# Reshaping a minibinder against a plant thioredoxin

The target is a thioredoxin from Pentapetalae: MIYGGYDPGPSNVVIIKSEEGFKSEFSKVKDGSLPAIFYFTAVWCGPCRLISPIIGQLSQKYPHVTTYKIDIDEEDLGKTLSELNITSVPTFHFFQNGKRAAEVVGADVERLKSTMEKLY

The starting binder has 88 residues: SEIIELLKEYIEELKEVLEEGPEVTPEEMIKQLKGLKELVKEDDDDEVLELILDAMIEEFAEMDDEEFKDVIPIQIDLLEDYIEKNSQ

The target's site combines a helical stretch from G46 to K61 with a neighboring patch from A107 to E117. Its nonpolar residues include P47, L50, I54 and V109, flanked by polar and charged ones such as R49, Q57, D108 and K113. The binder meets it with helices 3 and 4.

All structures and changes in binding here are computed, not measured. Each candidate makes replacements in the parent, the best binder so far.

## 1. E47G/E59D

Does E47G/E59D gain or lose affinity? It is predicted to lose affinity. In the parent, these helix 3 glutamates form salt bridges, E47 with target K61 and K113, and E59 with target R49. Glycine removes one charge and aspartate shortens the other's reach, either of which could explain why no reliable complex emerges.

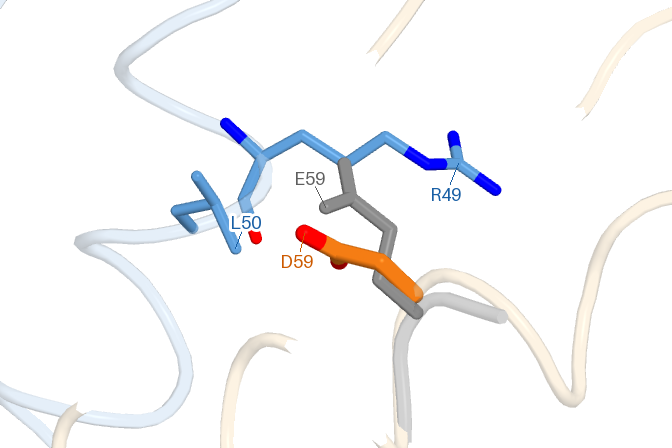
E59D overlaid on the parent's pose, with the old side chain gray, the new one orange, and target R49 and L50 blue. Here and below, any dashes link polar atoms that lie close in one sampled model; the discussion ignores those that don't recur across predictions.

## 2. I52P/E62V

Does I52P/E62V make a weaker binder? Yes, the prediction is weaker. On helix 3, I52 rests against target V109 and E62 pairs with target R49. The candidate's placement is uncertain, but proline probably distorts the helix, and valine cannot form a salt bridge.

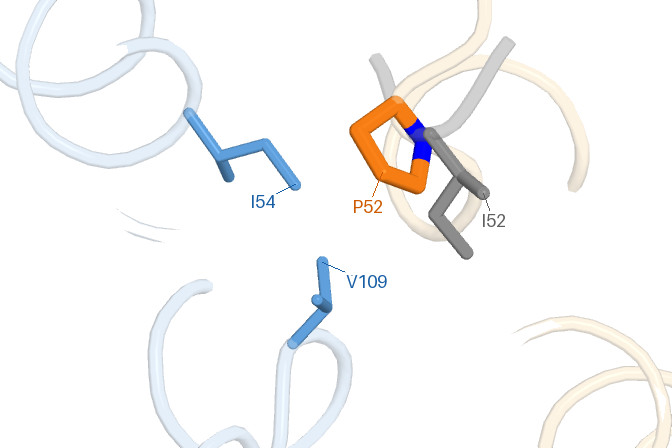
I52P on the parent's pose, beside target I54 and V109.

## 3. E47K/L51F

Does E47K/L51F retain less affinity than the parent? Yes, it is expected to retain less. Lysine may repel target K61 and K113, while phenylalanine may crowd the spot where binder L51 meets target I54, Q57 and L58. Without a dependable pose, both remain guesses.

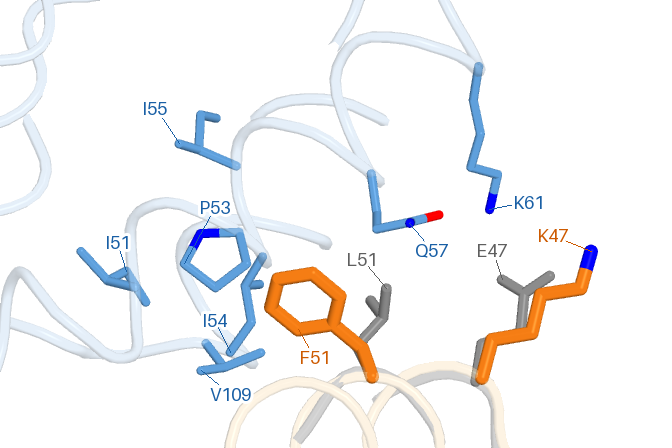
L51F and E47K on the parent's pose, near target I54, Q57 and K61.

## 4. V48R/M63L

Does affinity rise or fall with V48R/M63L? Predicted affinity falls. Binder V48 sits against target V109, E110 and K113, and the binder's loop residue M63 touches target R49. No clear binding mode emerges, perhaps because a long, positive arginine fits poorly in the valine's place.

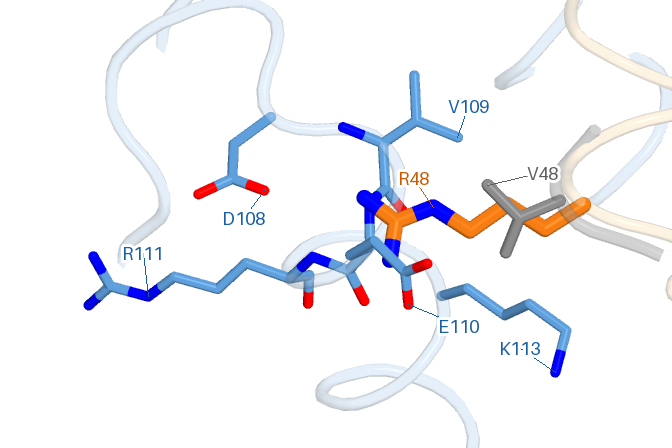
V48R on the parent's pose, among target V109, E110 and K113.

## 5. E47S/A55N/E62K

Is E47S/A55N/E62K a weaker binder? Yes, it is modelled as weaker. It removes two salt-bridging glutamates and puts a polar amide where binder A55 meets nonpolar target L50, P53 and I54. Any of these could hurt, and the new contacts are too uncertain to say which.

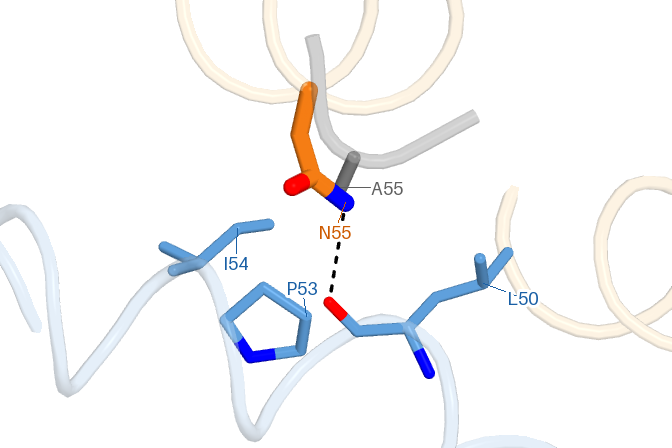
A55N with target L50, P53 and I54.

## 6. A55Y/K85H

Does A55Y/K85H hold less affinity? Yes, its computed affinity is lower. Tyrosine is probably too bulky for the alanine's spot against the target helix, and mostly neutral histidine may forfeit the salt bridge from binder K85 to target D108. The candidate finds no convincing pose.

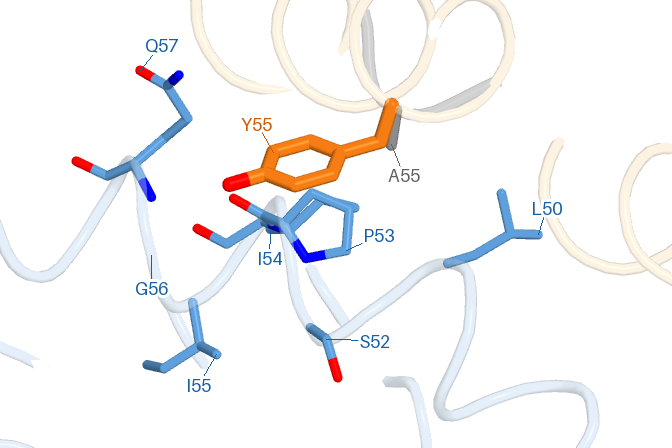
A55Y on the parent's pose, against target L50, P53, I54 and Q57.

## 7. E5D/L78F

Does E5D/L78F gain or lose affinity? It is predicted to gain a great deal, and becomes the parent. On helix 4, L78 touches only target L50, whereas F78 also reaches target P47 and A107. The broad aromatic ring plausibly covers more of this nonpolar surface, although binder I74 slips off target P47 and binder E59 packs less against target R49. Position 5, on helix 1, has no lasting contact before or after, but its effect is not tested separately.

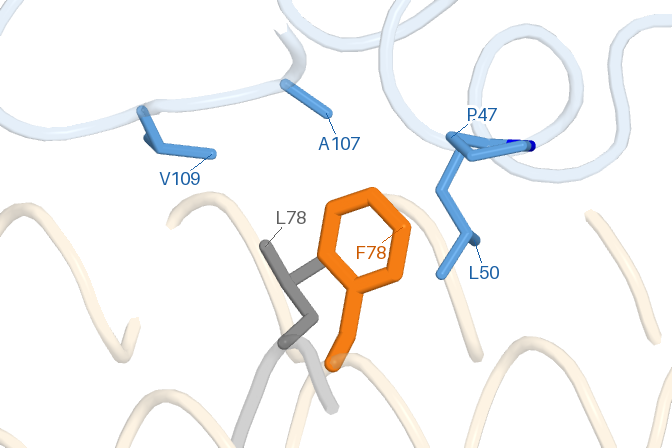
L78F with target P47, L50, A107 and V109.

## 8. E47H/E59D/E67F

Does E47H/E59D/E67F weaken binding? Yes, predicted binding is far weaker. All three glutamates form salt bridges in the parent: E47 with target K61 and K113, and both E59 and helix 4's E67 with target R49. Removing two charges and shortening the third side chain may be why the candidate cannot be placed reliably.

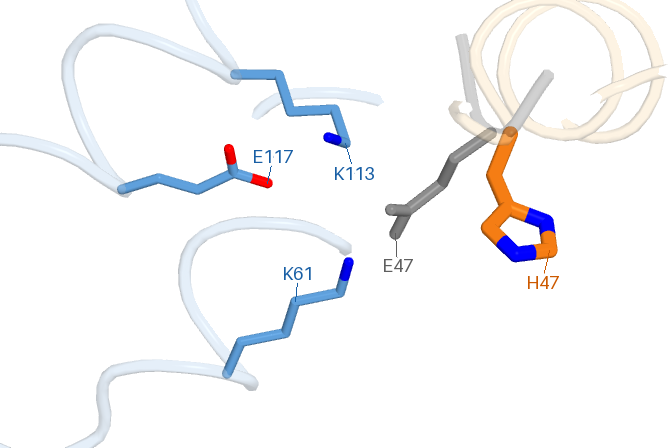
E47H on the parent's pose, near target K61, K113 and E117.

## 9. E47A/I74M

Does E47A/I74M retain less affinity? Yes, it is expected to retain far less. Alanine cannot pair with the target's lysines, and flexible methionine replaces a helix 4 isoleucine that lies against target G46, R49 and L50. The resulting pose is uncertain. Losing E47 is a recurring suspect, though never the only change.

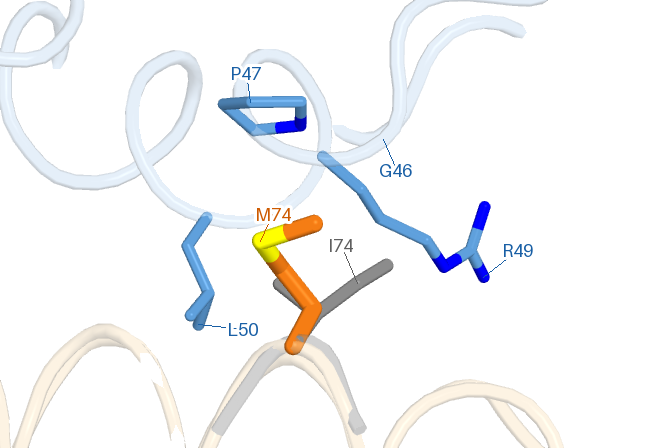
I74M with target G46, P47, R49 and L50.

## 10. L51A/E67N

Does L51A/E67N raise or lower affinity? It lowers modelled affinity sharply. Alanine is probably too short to keep the contact between binder L51 and target L58, and neutral asparagine gives up a salt bridge to target R49. There is no trustworthy complex to confirm either explanation.

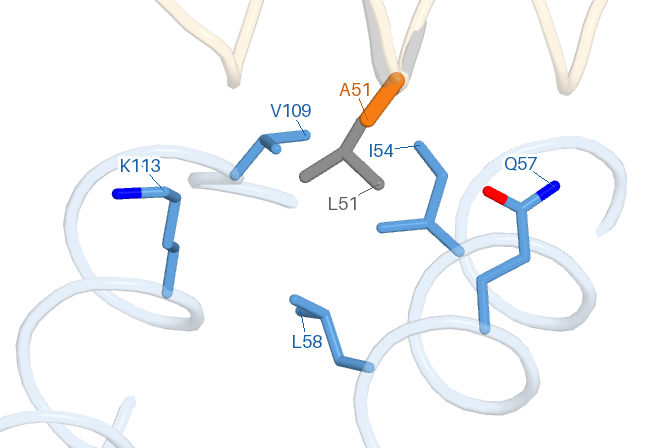
L51A on the parent's pose, near target I54, Q57 and L58.

## 11. E59V/F78L

Is E59V/F78L a weaker binder? Not weaker, just about equivalent in the prediction, so the parent stays. Back as leucine, position 78 loses target P47 and A107 and keeps only L50. Meanwhile, position 59 trades its salt bridge with target R49 for nonpolar contact with target L50. The valine may be compensating for the missing ring.

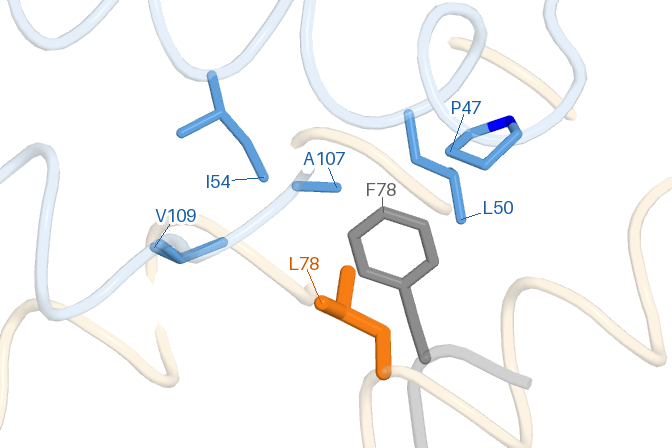
F78L with target P47, L50, I54, A107 and V109.

## 12. D54N/M63A/D81Q

Does D54N/M63A/D81Q retain less affinity? No, it is predicted to hold more, and becomes the parent. On helix 3, D54 only grazes target Q57, while N54 lies against it and forms a hydrogen bond. An amide can both donate and accept hydrogen bonds, which may suit a glutamine partner.

Binder Q81 now brushes target A107, and removing the aspartate may ease repulsion from target D108. Position 63 makes no persistent contact either way. Elsewhere, binder L51's backbone hydrogen-bonds to target Q57, and binder Q75 and F78 reach target L50 and I51, respectively. The gain belongs to the three replacements together.

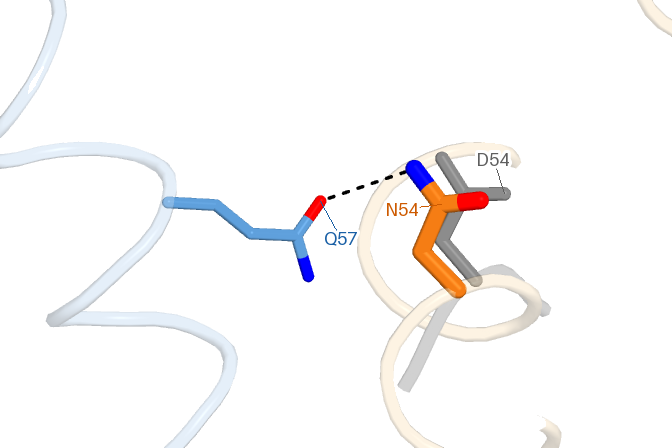
D54N with target Q57.

## 13. V48L/I74D

Does V48L/I74D gain or lose affinity? It suffers a large predicted loss. L48 keeps the valine's contacts with target V109 and E110. D74 touches target G46 and P47 but gives up R49 and L50. Binder M56 and Q75 also leave target L50, and binder E59 loses its salt bridge. A charge beside this nonpolar patch seems the likelier cause.

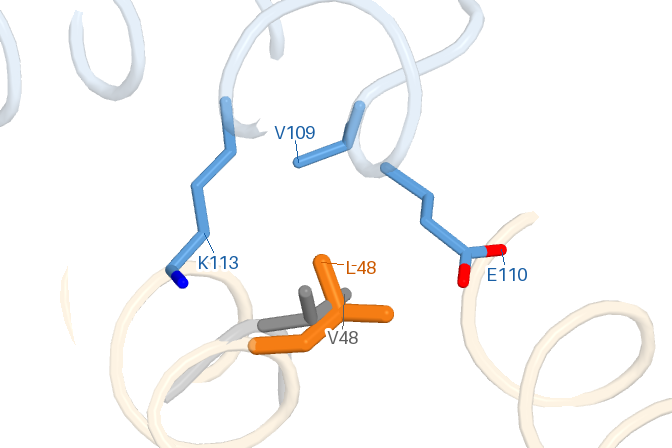
V48L with target V109, E110 and K113.

## 14. E59R/F78V

Does E59R/F78V make a weaker binder? Yes, it is computed to be much weaker. The parent's F78 now spans target P47, L50, I51, I54, A107 and V109, of which valine reaches only L50. R59 hydrogen-bonds to the backbone of target R49, but brings like charges together where there was a salt bridge. Lost packing and repulsion could both contribute.

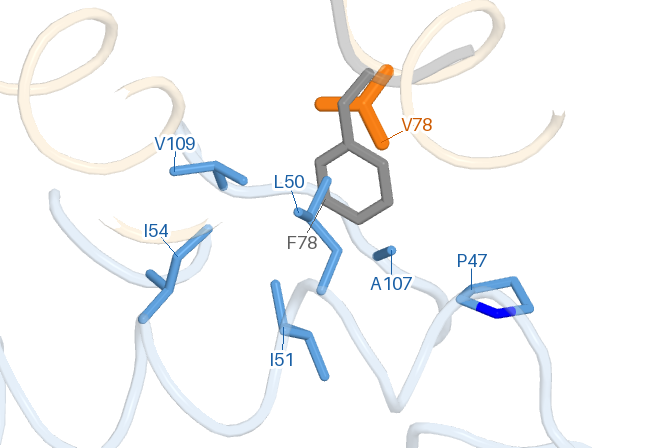
F78V with target P47, L50, I51, I54, A107 and V109.

## 15. A55V/D70E

Does A55V/D70E keep less affinity? Yes, far less is predicted. Locally, both replacements add contacts: V55 reaches target L50 as well as P53 and I54, and E70 turns a glancing contact with target R49 into a salt bridge. But binder E47 loses target K61, and binder L51 and N54 lose their hydrogen bonds to target Q57. The bulkier valine may wedge helix 3 away from those partners.

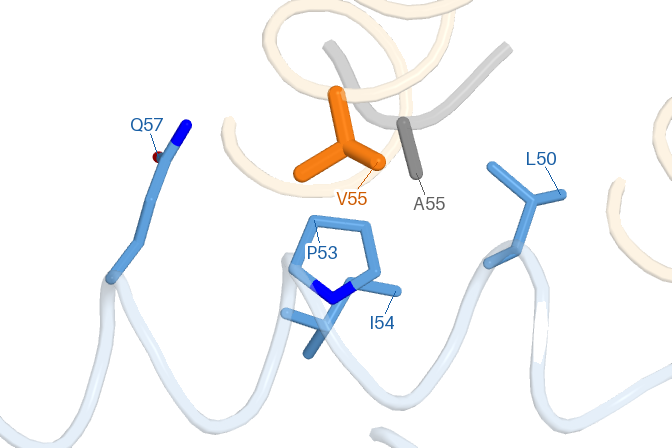
A55V with target L50, P53, I54 and Q57.

## 16. E58N/E62I/K85H

Does E58N/E62I/K85H gain or lose affinity? Neither; predicted affinity is roughly conserved, and the parent stays. Position 58 skims target P53 before and after, and position 62 has no stable partner. H85 exchanges the salt bridge with target D108 for contact with target E110, while binder Q81 gains a hydrogen bond to target A107's backbone. These changes may balance.

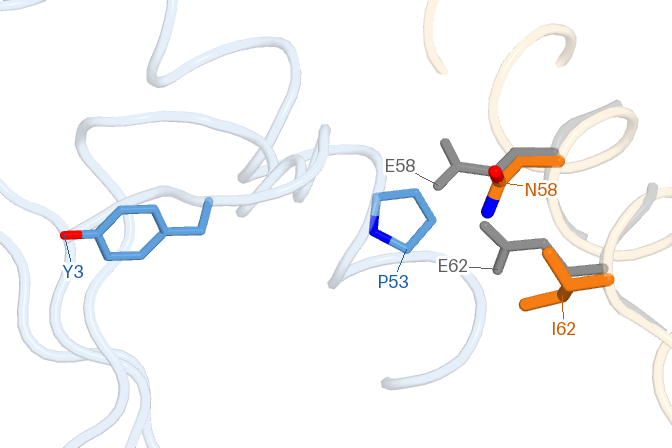
E58N and E62I with target Y3 and P53.

## 17. I74N/K85R

Is I74N/K85R a weaker binder? Yes, it is expected to be weaker. R85 bridges both target D108 and E110, and N74 hydrogen-bonds to target G46's backbone. Yet the isoleucine's packing disappears, and binder M56 and Q75 again leave target L50. The added polar bonds apparently cannot repay the lost nonpolar contact.

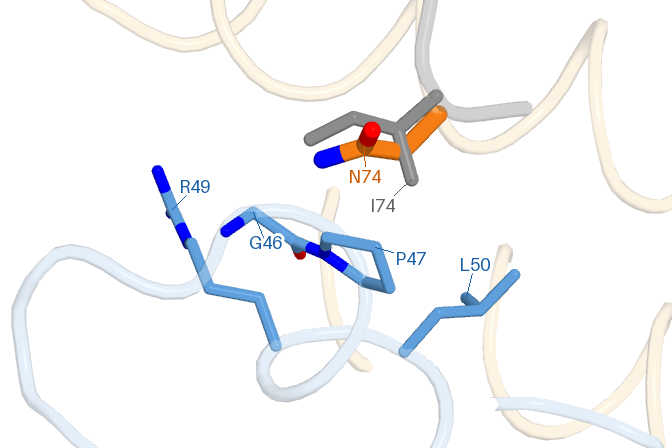
I74N with target G46, P47, R49 and L50.

## 18. D43E/E59V

Does D43E/E59V retain less affinity? No, it is predicted to hold more, and both replacements are kept. V59 gives up target R49, salt bridge included, but stays against target L50, while binder I52 gains contact with target V109. Position 43, on helix 2, has no consistent contact in either form. Valine may be a better neighbor for the target's leucine than glutamate is, which also fits candidate 11, although neither candidate isolates it.

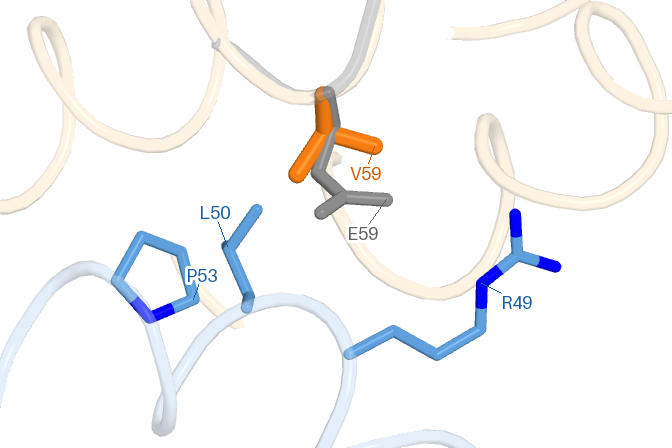
E59V with target R49, L50 and P53.

## What this thioredoxin wants

Candidate 18 is the best overall. It carries E5D/D43E/D54N/E59V/M63A/L78F/D81Q, has a confidently modelled interface, and is predicted to bind far better than the start.

Its sequence is: SEIIDLLKEYIEELKEVLEEGPEVTPEEMIKQLKGLKELVKEEDDDEVLELILNAMIEVFAEADDEEFKDVIPIQIDFLEQYIEKNSQ

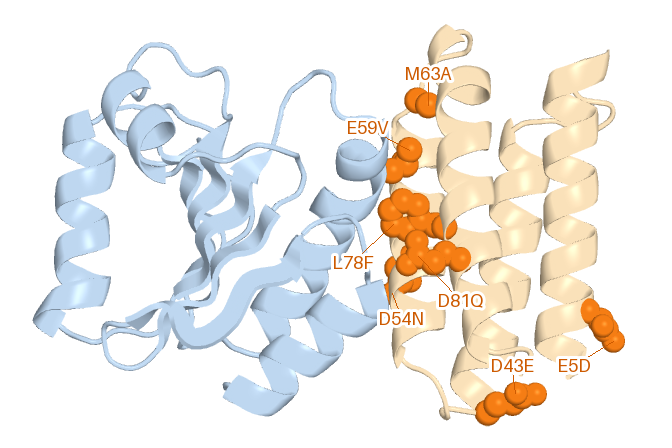
The final complex, with the target pale blue, the binder pale orange, and side chains that differ from the start as orange spheres.

The predictions favor nonpolar coverage around target L50, though replacements always come in groups, so each position's role is inferred. On binder helix 4, that means an aromatic F78 reaching from target P47 to V109, with a hydrophobic I74 nearby. On helix 3, they favor a small A55, a compact V59, and nonpolar V48, L51 and I52 facing target L58 and V109.

Around this core, the favored design offers an amide at position 54 to target Q57 and keeps a glutamate at 47 for target K61 and K113. Binder positions 58, 62 and 85 appear more forgiving.

The predictions argue against proline in helix 3, bulk at 55, arginine at 48 or 59, polar side chains at 74, and a residue as small as valine at 78. Extra salt bridges do not appear to make up for a disturbed fit.